The chemical problem at this site was to cover hydrophobic side chains and pair with exposed strand backbone while accommodating the acidic and basic residues around them. The target was a fibrinogen C-terminal domain-containing protein from Ridgeia piscesae, and the binder was a 63-residue minibinder.

Target sequence: MFIFLGNDYLHEITSQARYTLRVDLTAFNGTKRFAVYSTFAVADESAKYRLSVSGYHGTAGDSMRYTNGMVFSTKDRDNDHWSTVHCAVAHTGAWWFRLCSEAFLNGVYQHGVKPVATKGIHWIHFSGYHISLQKSEMKIRPT

Starting design: MKIELLEKTKTVEVYKITSEDKDIYVIFRRSKDGKIPLVVLLSPSEDPGWVKMKIMDYEQFLQ

Here is the predicted structure of the unmutated complex.
């Protein structure tokens, strides 16, 4: 079963119950790490889908801490904290960007070392900024 | 899985999503600037009790 959620629905479900976010990461050498956040919520449109993510435990390091509290940016909505760089355009993907991000899971798939620092997937506390990941997966459930 | 646009107005888009034997109707409400800024795909997980989540913008959804 696949469920596509419109722009307000994620806020609706995460405002009605506490949700846990789990992130599973696989490096190209086969190493697997994870991060779990006991709080995961997204605000509504009037708050630009601001992300709340906290209560970290795991083995990957807390690379989402830098992203916590940021609002959602897309290619046509530059809501990041970097006035001269449009992070979503530079990284080719929508995300809760700041200057730009320490965790970015919605990037272009790259095998190993990123050919351009902005093109790929990263989780800085696991594999640094310049090495993309083989696989990443985000999962949620009620806490 | 098939994604069909059923209706598009200045403020609303309606899609029909056909997956296996079921039709699901999704309504996106455009923001005041005419855009659909956030789309989320939820899908089954191999891990019991968890639901996979993929974050995307509207252009990624259309692909």
């Amino acid at each position: 079963m696949f469920i596509f959620l419109g722009n307000d629905y994620l806020h609706e479900i995460t405002s009605q119950a506490r949700y846990t976010l789990r992130v599973d990461l696989t490096a190209f050498n086969g190493t697997k790490r994870f991060a779990v956040y006991s709080t995961f919520a997204v605000a509504d449109e009037s708050a630009k889908y601001r992300l709340s993510v906290s209560g970290y435990h795991g083995t990957a390091g807390d690379s989402m801490r830098y992203t916590n509290g940021m609002v959602f940016s897309t290619k046509d909505r530059d809501n990041d904290h970097w006035s001269t760089v449009h992070c979503a355009v530079a990284h080719t993907g929508a995300w809760w960007f700041r200057l730009c991000s320490e965790a970015f899971l919605n990037g272009v798939y790259q095998h190993g070392v990123k050919p351009v620092a902005t093109k790929g997937i990263h989780w800085i506390h696991f594999s640094g900024y310049h090495i993309s990941l083989q696989k990443s997966e985000m999962k949620i459930r009620p806490t | 899985m098939k994604i069909e646009l059923l209706e598009k107005t200045k403020t609303v888009e309606v899609y029909k999503i056909t997956s296996e034997d079921k039709d699901i109707y999704v309504i996106f409400r455009r923001s005041k600037d005419g855009k659909i800024p956030l789309v989320v795909l939820l899908s089954p997980s191999e891990d019991p009790g968890w639901v996979k989540m993929k974050i995307m913008d509207y252009e990624q959804f259309l692909q």

Structures and binding outcomes were all computed predictions, not measurements. Each candidate was made from the working design, the best so far, and compared with it.

## Candidate 1

The edits were leucine 42 to lysine, valine 51 to isoleucine and phenylalanine 61 to arginine. Binder Leu42 had paired backbones with target Ile3 and touched Leu5, Val51 had paired with target Ile140, and Phe61 had touched target Phe4. With these edits, predicted binding appeared greatly diminished. No reliable pose emerged. Two new charges at hydrophobic contacts were plausible causes, though neither was isolated.

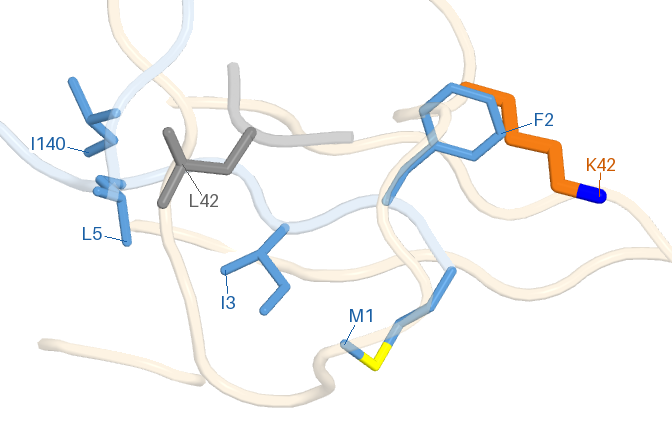
Leucine 42 to lysine laid onto the earlier pose, with the old side chain gray, the new one orange and target residues, including Ile3 and Leu5, blue. Throughout, dashed lines are the polar contacts of just the one model drawn; the text goes by what most predictions agree on, which may be fewer bonds.

## Candidate 2

This candidate changed methionine 1 to phenylalanine, lysine 35 to tyrosine and serine 43 to phenylalanine. Binder Met1 had touched target Phe2 and Phe4, Lys35 had formed a salt bridge with target Asp76, and Ser43 had touched target Phe2. Following these edits, the binder was predicted to bind more weakly. Its placement was uncertain, and either the missing charge or the added bulk could have contributed.

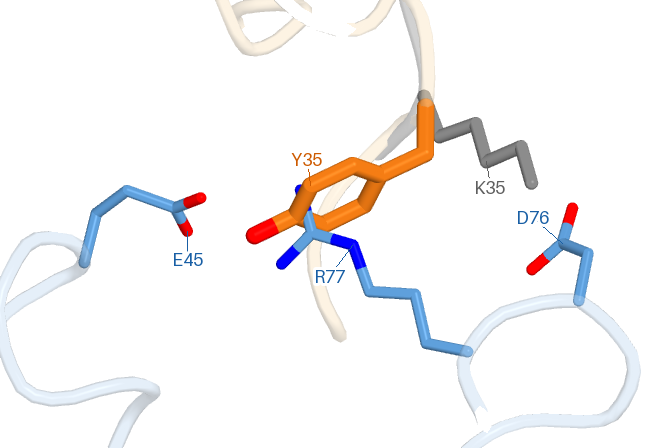
Lysine 35 to tyrosine laid onto the earlier pose, near target Glu45, Asp76 and Arg77.

## Candidate 3

Aspartate 47 to asparagine neutralized a loop residue that had bridged to target Lys139 while lying near the target's acidic Asp24 and Glu137. Predicted binding was examined, and the result was rough parity with the working design, which stayed unchanged. Asn47 only grazed target Lys139, so relief from repulsion may have offset the lost attraction.

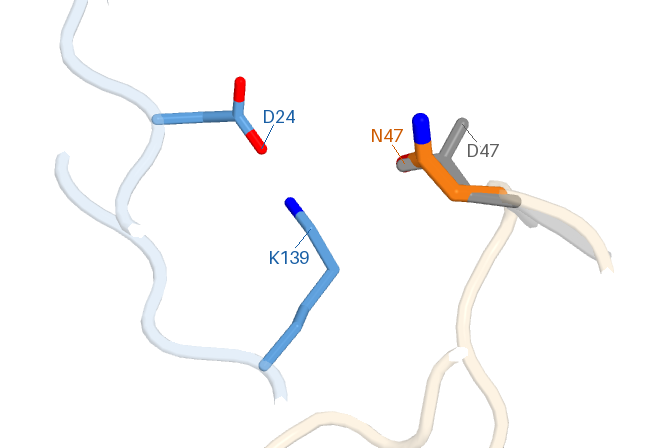
Aspartate 47 to asparagine, with target Asp24 and Lys139.

## Candidate 4

The edits were leucine 38 to phenylalanine, aspartate 47 to threonine and methionine 53 to aspartate. Binder Leu38 had touched target Tyr49 and Phe72, Asp47 had bridged to target Lys139, and Met53 had lain among target Leu10, Phe40, Met138 and Ile140. Modelled affinity came out far behind the working design, with no dependable pose. Burying a carboxylate at position 53 was the likeliest problem, but the edits were not separated.

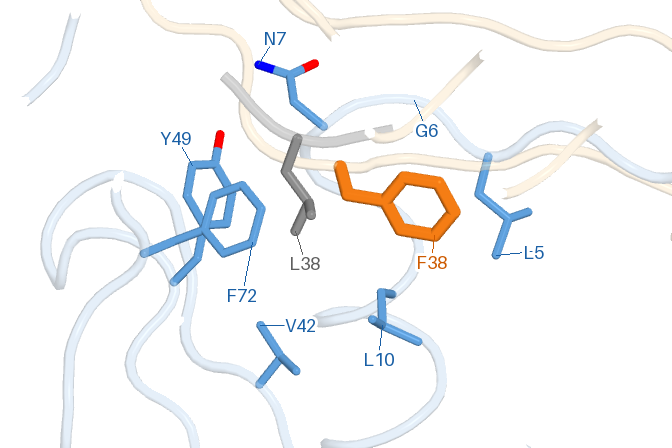
Leucine 38 to phenylalanine laid onto the earlier pose, near target Asn7, Val42, Tyr49 and Phe72.

## Candidate 5

Leucine 38 to threonine altered a strand 4 residue that had paired backbones with target Asn7 and touched Tyr49 and Phe72. When assessed, the binder underperformed the working design in predicted binding. Thr38 kept only the contact with target Phe72, and the binder also lost its Arg29 hydrogen bond to target Asn7 and its Lys35 salt bridge. A short, polar, beta-branched side chain probably covered this aromatic patch poorly.

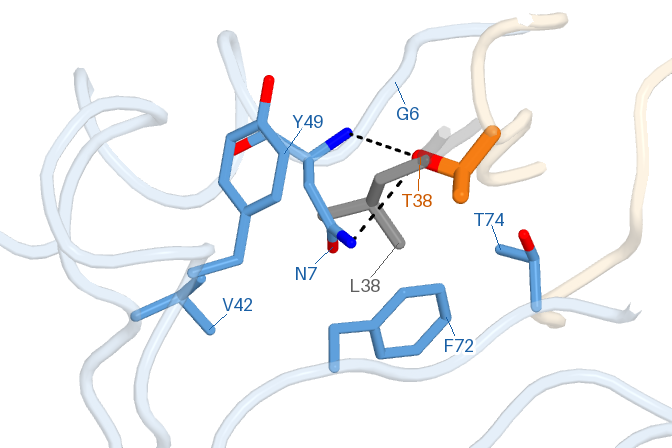
Leucine 38 to threonine, with target Asn7, Tyr49 and Phe72.

## Candidate 6

Arginine 30 to lysine changed a strand 3 residue with no lasting target contact. In its presence, predicted binding appeared enhanced, and this became the first edit carried forward. Lys30 merely brushed target Asn7, while binder Phe28 and Met56 gained contact with target Phe4, and Lys35 lost packing against target Asp76. The benefit may have been indirect, since the lysine's own contact did not explain it.

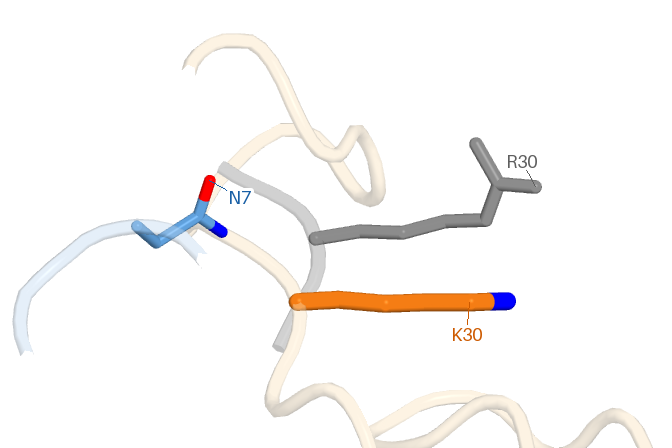
Arginine 30 to lysine, with target Asn7.

## Candidate 7

Aspartate 33 to lysine reversed a loop charge that had bridged to target Arg77 and sat near Glu45. Following the edit, the binder was expected to bind more weakly. Lys33 placed a positive charge beside target Arg77, binder Ile17 and Phe28 left target Phe4, and Val40 lost its backbone bond to target Leu5. Repulsion probably disturbed the wider interface.

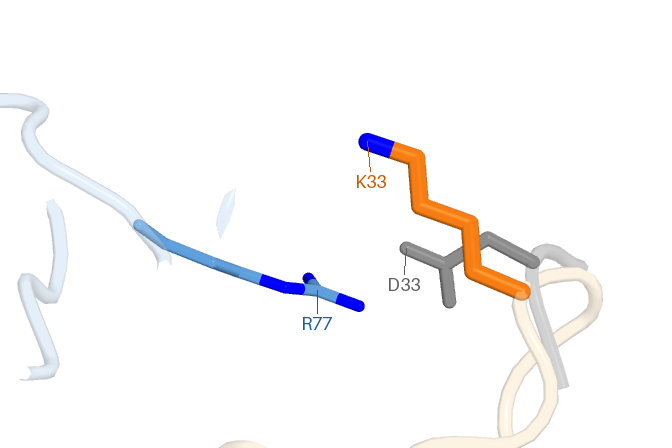
Aspartate 33 to lysine, with target Arg77.

## Candidate 8

Valine 40 to proline replaced a strand 4 residue that had paired backbones with target Leu5 and touched Leu10. Examination of predicted binding showed a large loss relative to the working design. The binder could not be placed reliably. Proline lacks an amide hydrogen and constrains the backbone, so it may have distorted the binder's own sheet.

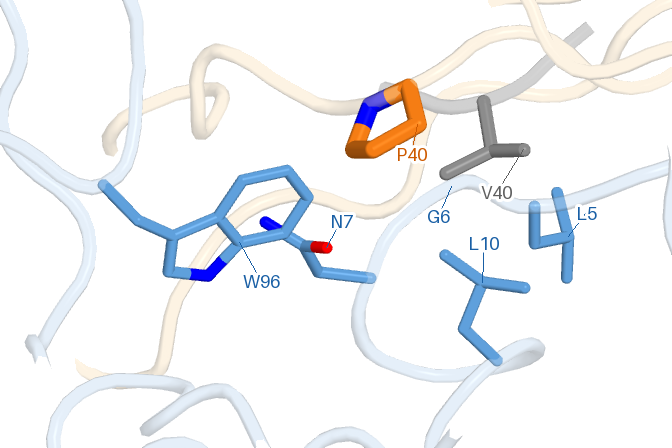
Valine 40 to proline, with target Leu5, Leu10 and Trp96.

## Candidate 9

Methionine 56 to lysine changed a strand 5 residue that had rested against target Phe4. Set against the working design, computed affinity came out far behind. No trustworthy pose remained, but a charged tip presumably suited this hydrophobic setting less well than methionine's nonpolar one.

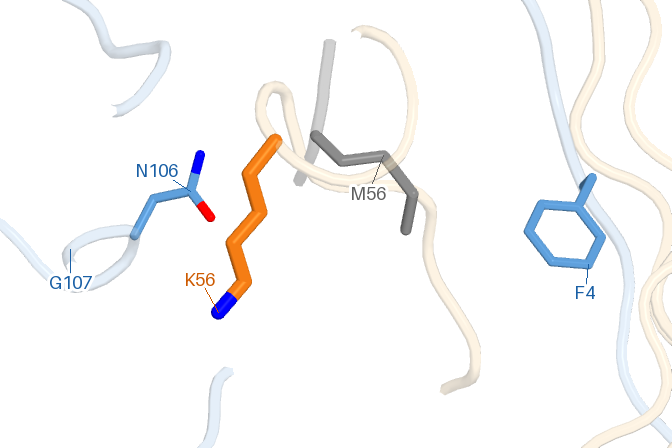
Methionine 56 to lysine laid onto the earlier pose, near target Phe4, Asn106 and Gly107.

## Candidate 10

Phenylalanine 61 to aspartate replaced a helix residue that had also touched target Phe4. On assessment, predicted binding fell short of the working design. Asp61 had no stable target contact. Binder Asp57, Glu59 and Gln60 lost interactions with target Thr74, Lys75 and Asn106, respectively, although Lys35 regained packing against target Asp76. The ring may have helped position the helix.

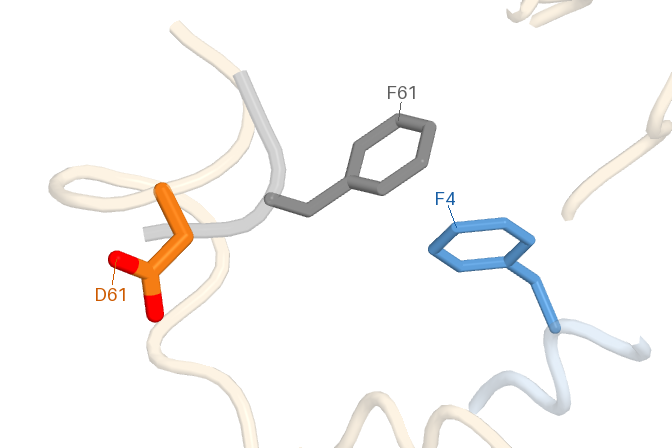
Phenylalanine 61 to aspartate, with target Phe4.

## Candidate 11

The edits were arginine 29 to lysine, serine 31 to glutamate and methionine 53 to leucine. Binder Arg29 had hydrogen-bonded through its backbone to target Asn7, Ser31 had touched target Glu45 and bonded to Arg77, and Met53 had occupied the hydrophobic patch around target Met138. With these edits, predicted binding appeared diminished.

Lys29 kept the backbone bond. Glu31 bonded to target Asn7 and Tyr49 but lay near the acidic Asp8 and Glu45, while Leu53 lost contact with target Ile140. Repulsion or poorer packing could have outweighed the new bonds.

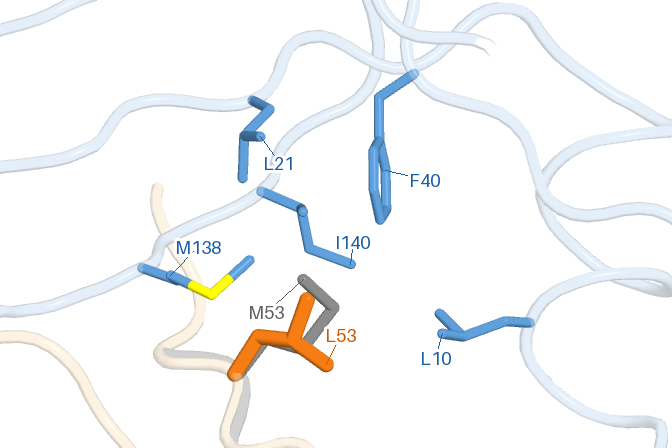
Methionine 53 to leucine, with target Leu10, Phe40, Met138 and Ile140.

## Candidate 12

Leucine 38 to isoleucine moved the branch point of the side chain facing target Tyr49 and Phe72. Following this edit, modelled binding was weaker. Ile38 still touched both rings and paired with target Asn7, so the contacts did not explain the loss. As with threonine, branching next to the backbone may have fitted poorly.

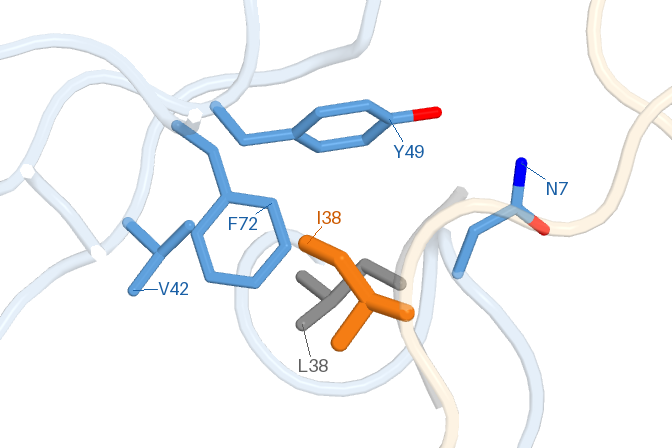
Leucine 38 to isoleucine, with target Asn7, Val42, Tyr49 and Phe72.

## Candidate 13

This candidate changed phenylalanine 28 to leucine, tryptophan 50 to aspartate and phenylalanine 61 to methionine. Binder Phe28 had touched target Phe4, Leu5 and Gly6, and Phe61 had touched target Phe4. Binder Trp50 had spanned target Thr20, Arg22, Lys139, Ile140 and Arg141. Predicted binding was examined, and the result was a large loss, with the pose unresolved. Removing the broad indole surface was a plausible cause, but three aromatic side chains went together.

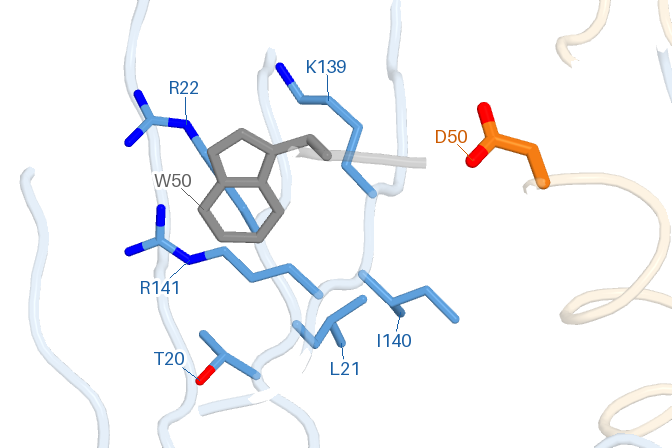
Tryptophan 50 to aspartate laid onto the earlier pose, near target Thr20, Arg22, Lys139 and Arg141.

## Candidate 14

Valine 40 to isoleucine added one carbon to the residue that had paired with target Leu5 and touched Leu10. Predicted affinity came out ahead of the working design, and the edit was kept.

The pose shifted, leaving Ile40 without a persistent target contact. Binder Ile17, Val26 and Phe28 left target Phe4, while Val12 reached target Thr14, and Arg29 met target Tyr49 and the backbone of Ala43. The larger, strand-compatible side chain seemed to favor a different seating of the whole binder.

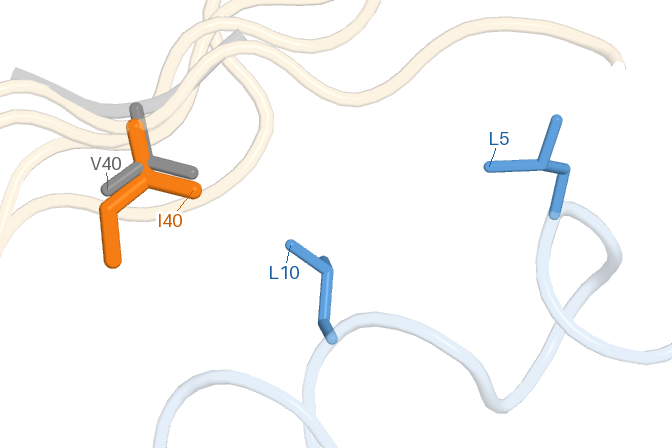
Valine 40 to isoleucine, with target Leu5 and Leu10.

## Candidate 15

Valine 14 to aspartate changed a strand 2 residue that had touched target Leu10. When assessed, the binder greatly underperformed the working design in predicted binding. Asp14 held no target contact, and the pose moved again. Binder Val12 and Arg29 lost their new contacts as Ile17 and Phe28 returned to target Phe4. A carboxylate beside leucine probably disfavored the newer seating.

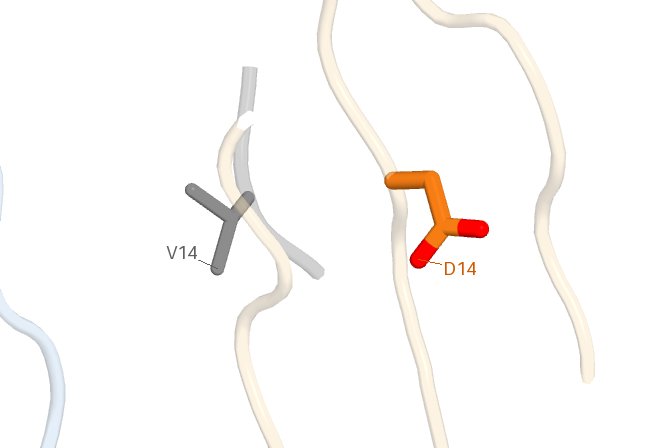
Valine 14 to aspartate, with the old binder laid onto the new pose and no target residue near enough to draw.

## Candidate 16

Proline 37 to isoleucine replaced a strand 4 residue that had lain against target Tyr49 and Arg77. In its presence, predicted binding appeared enhanced, and the edit was carried forward. Ile37 kept both partners, although target Arg77 lost its hydrogen bond with binder Ser31 and its salt bridge with binder Asp33. Better strand geometry or closer packing may have compensated, but the contacts alone did not show why.

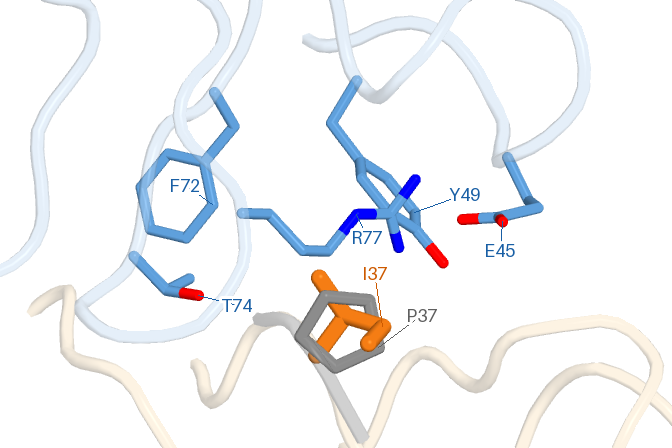
Proline 37 to isoleucine, with target Tyr49, Phe72 and Arg77.

## Candidate 17

The edits were leucine 38 to methionine, methionine 53 to isoleucine and glutamine 60 to serine. Binder Leu38 had touched target Tyr49 and Phe72, Met53 had touched target Phe40, Met138 and Ile140, and Gln60 had hydrogen-bonded to target Ala94 and Asn106. Following these edits, the binder was predicted to bind more strongly, and all three were kept.

Met38 additionally reached target Val42 and Trp96. Ile53 retained backbone pairing with target Met138 and traded Phe40 for Lys139, while Ser60 made no lasting contact. Methionine's flexible reach was a plausible benefit, though no edit could be credited alone.

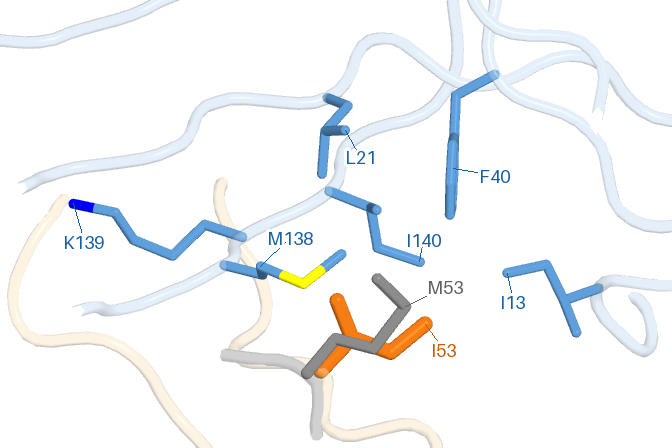
Methionine 53 to isoleucine, with target Phe40, Met138, Lys139 and Ile140.

## Final design and target preferences

Candidate 17 was the overall best, carrying Lys30, Ile37, Met38, Ile40, Ile53 and Ser60. Its predicted binding was far better than the starting design's, and its interface was modelled with confidence.

Final design: MKIELLEKTKTVEVYKITSEDKDIYVIFRKSKDGKIIMVILLSPSEDPGWVKIKIMDYESFLQ

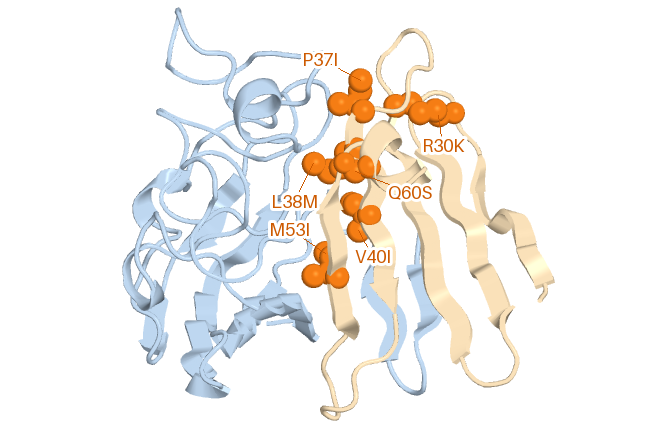
The final complex, with the target pale blue, the binder pale orange and side chains that differ from the start as orange spheres.

The predictions favored hydrophobic cover for target Tyr49, Phe72 and Trp96, supplied by binder Ile37, Met38 and Ile55. Alongside this patch, binder Val51 and Ile53 paired backbones with target Ile140 and Met138, and Trp50 spread across the neighboring side chains, although none of these three was edited alone. Binder Lys35, Asp47, Lys52 and Glu59 met opposite charges on target Asp76, Lys139, Glu137 and Lys75, with the charge at binder position 47 appearing dispensable.

Elsewhere on the binder, the predictions favored lysine at 30 and isoleucine at 40, apparently for indirect effects, and nonpolar side chains over the charges tried at 14, 56 and 61. They favored avoiding proline at strand positions 37 and 40, beta-branching at 38, and a positive charge at 33 beside target Arg77.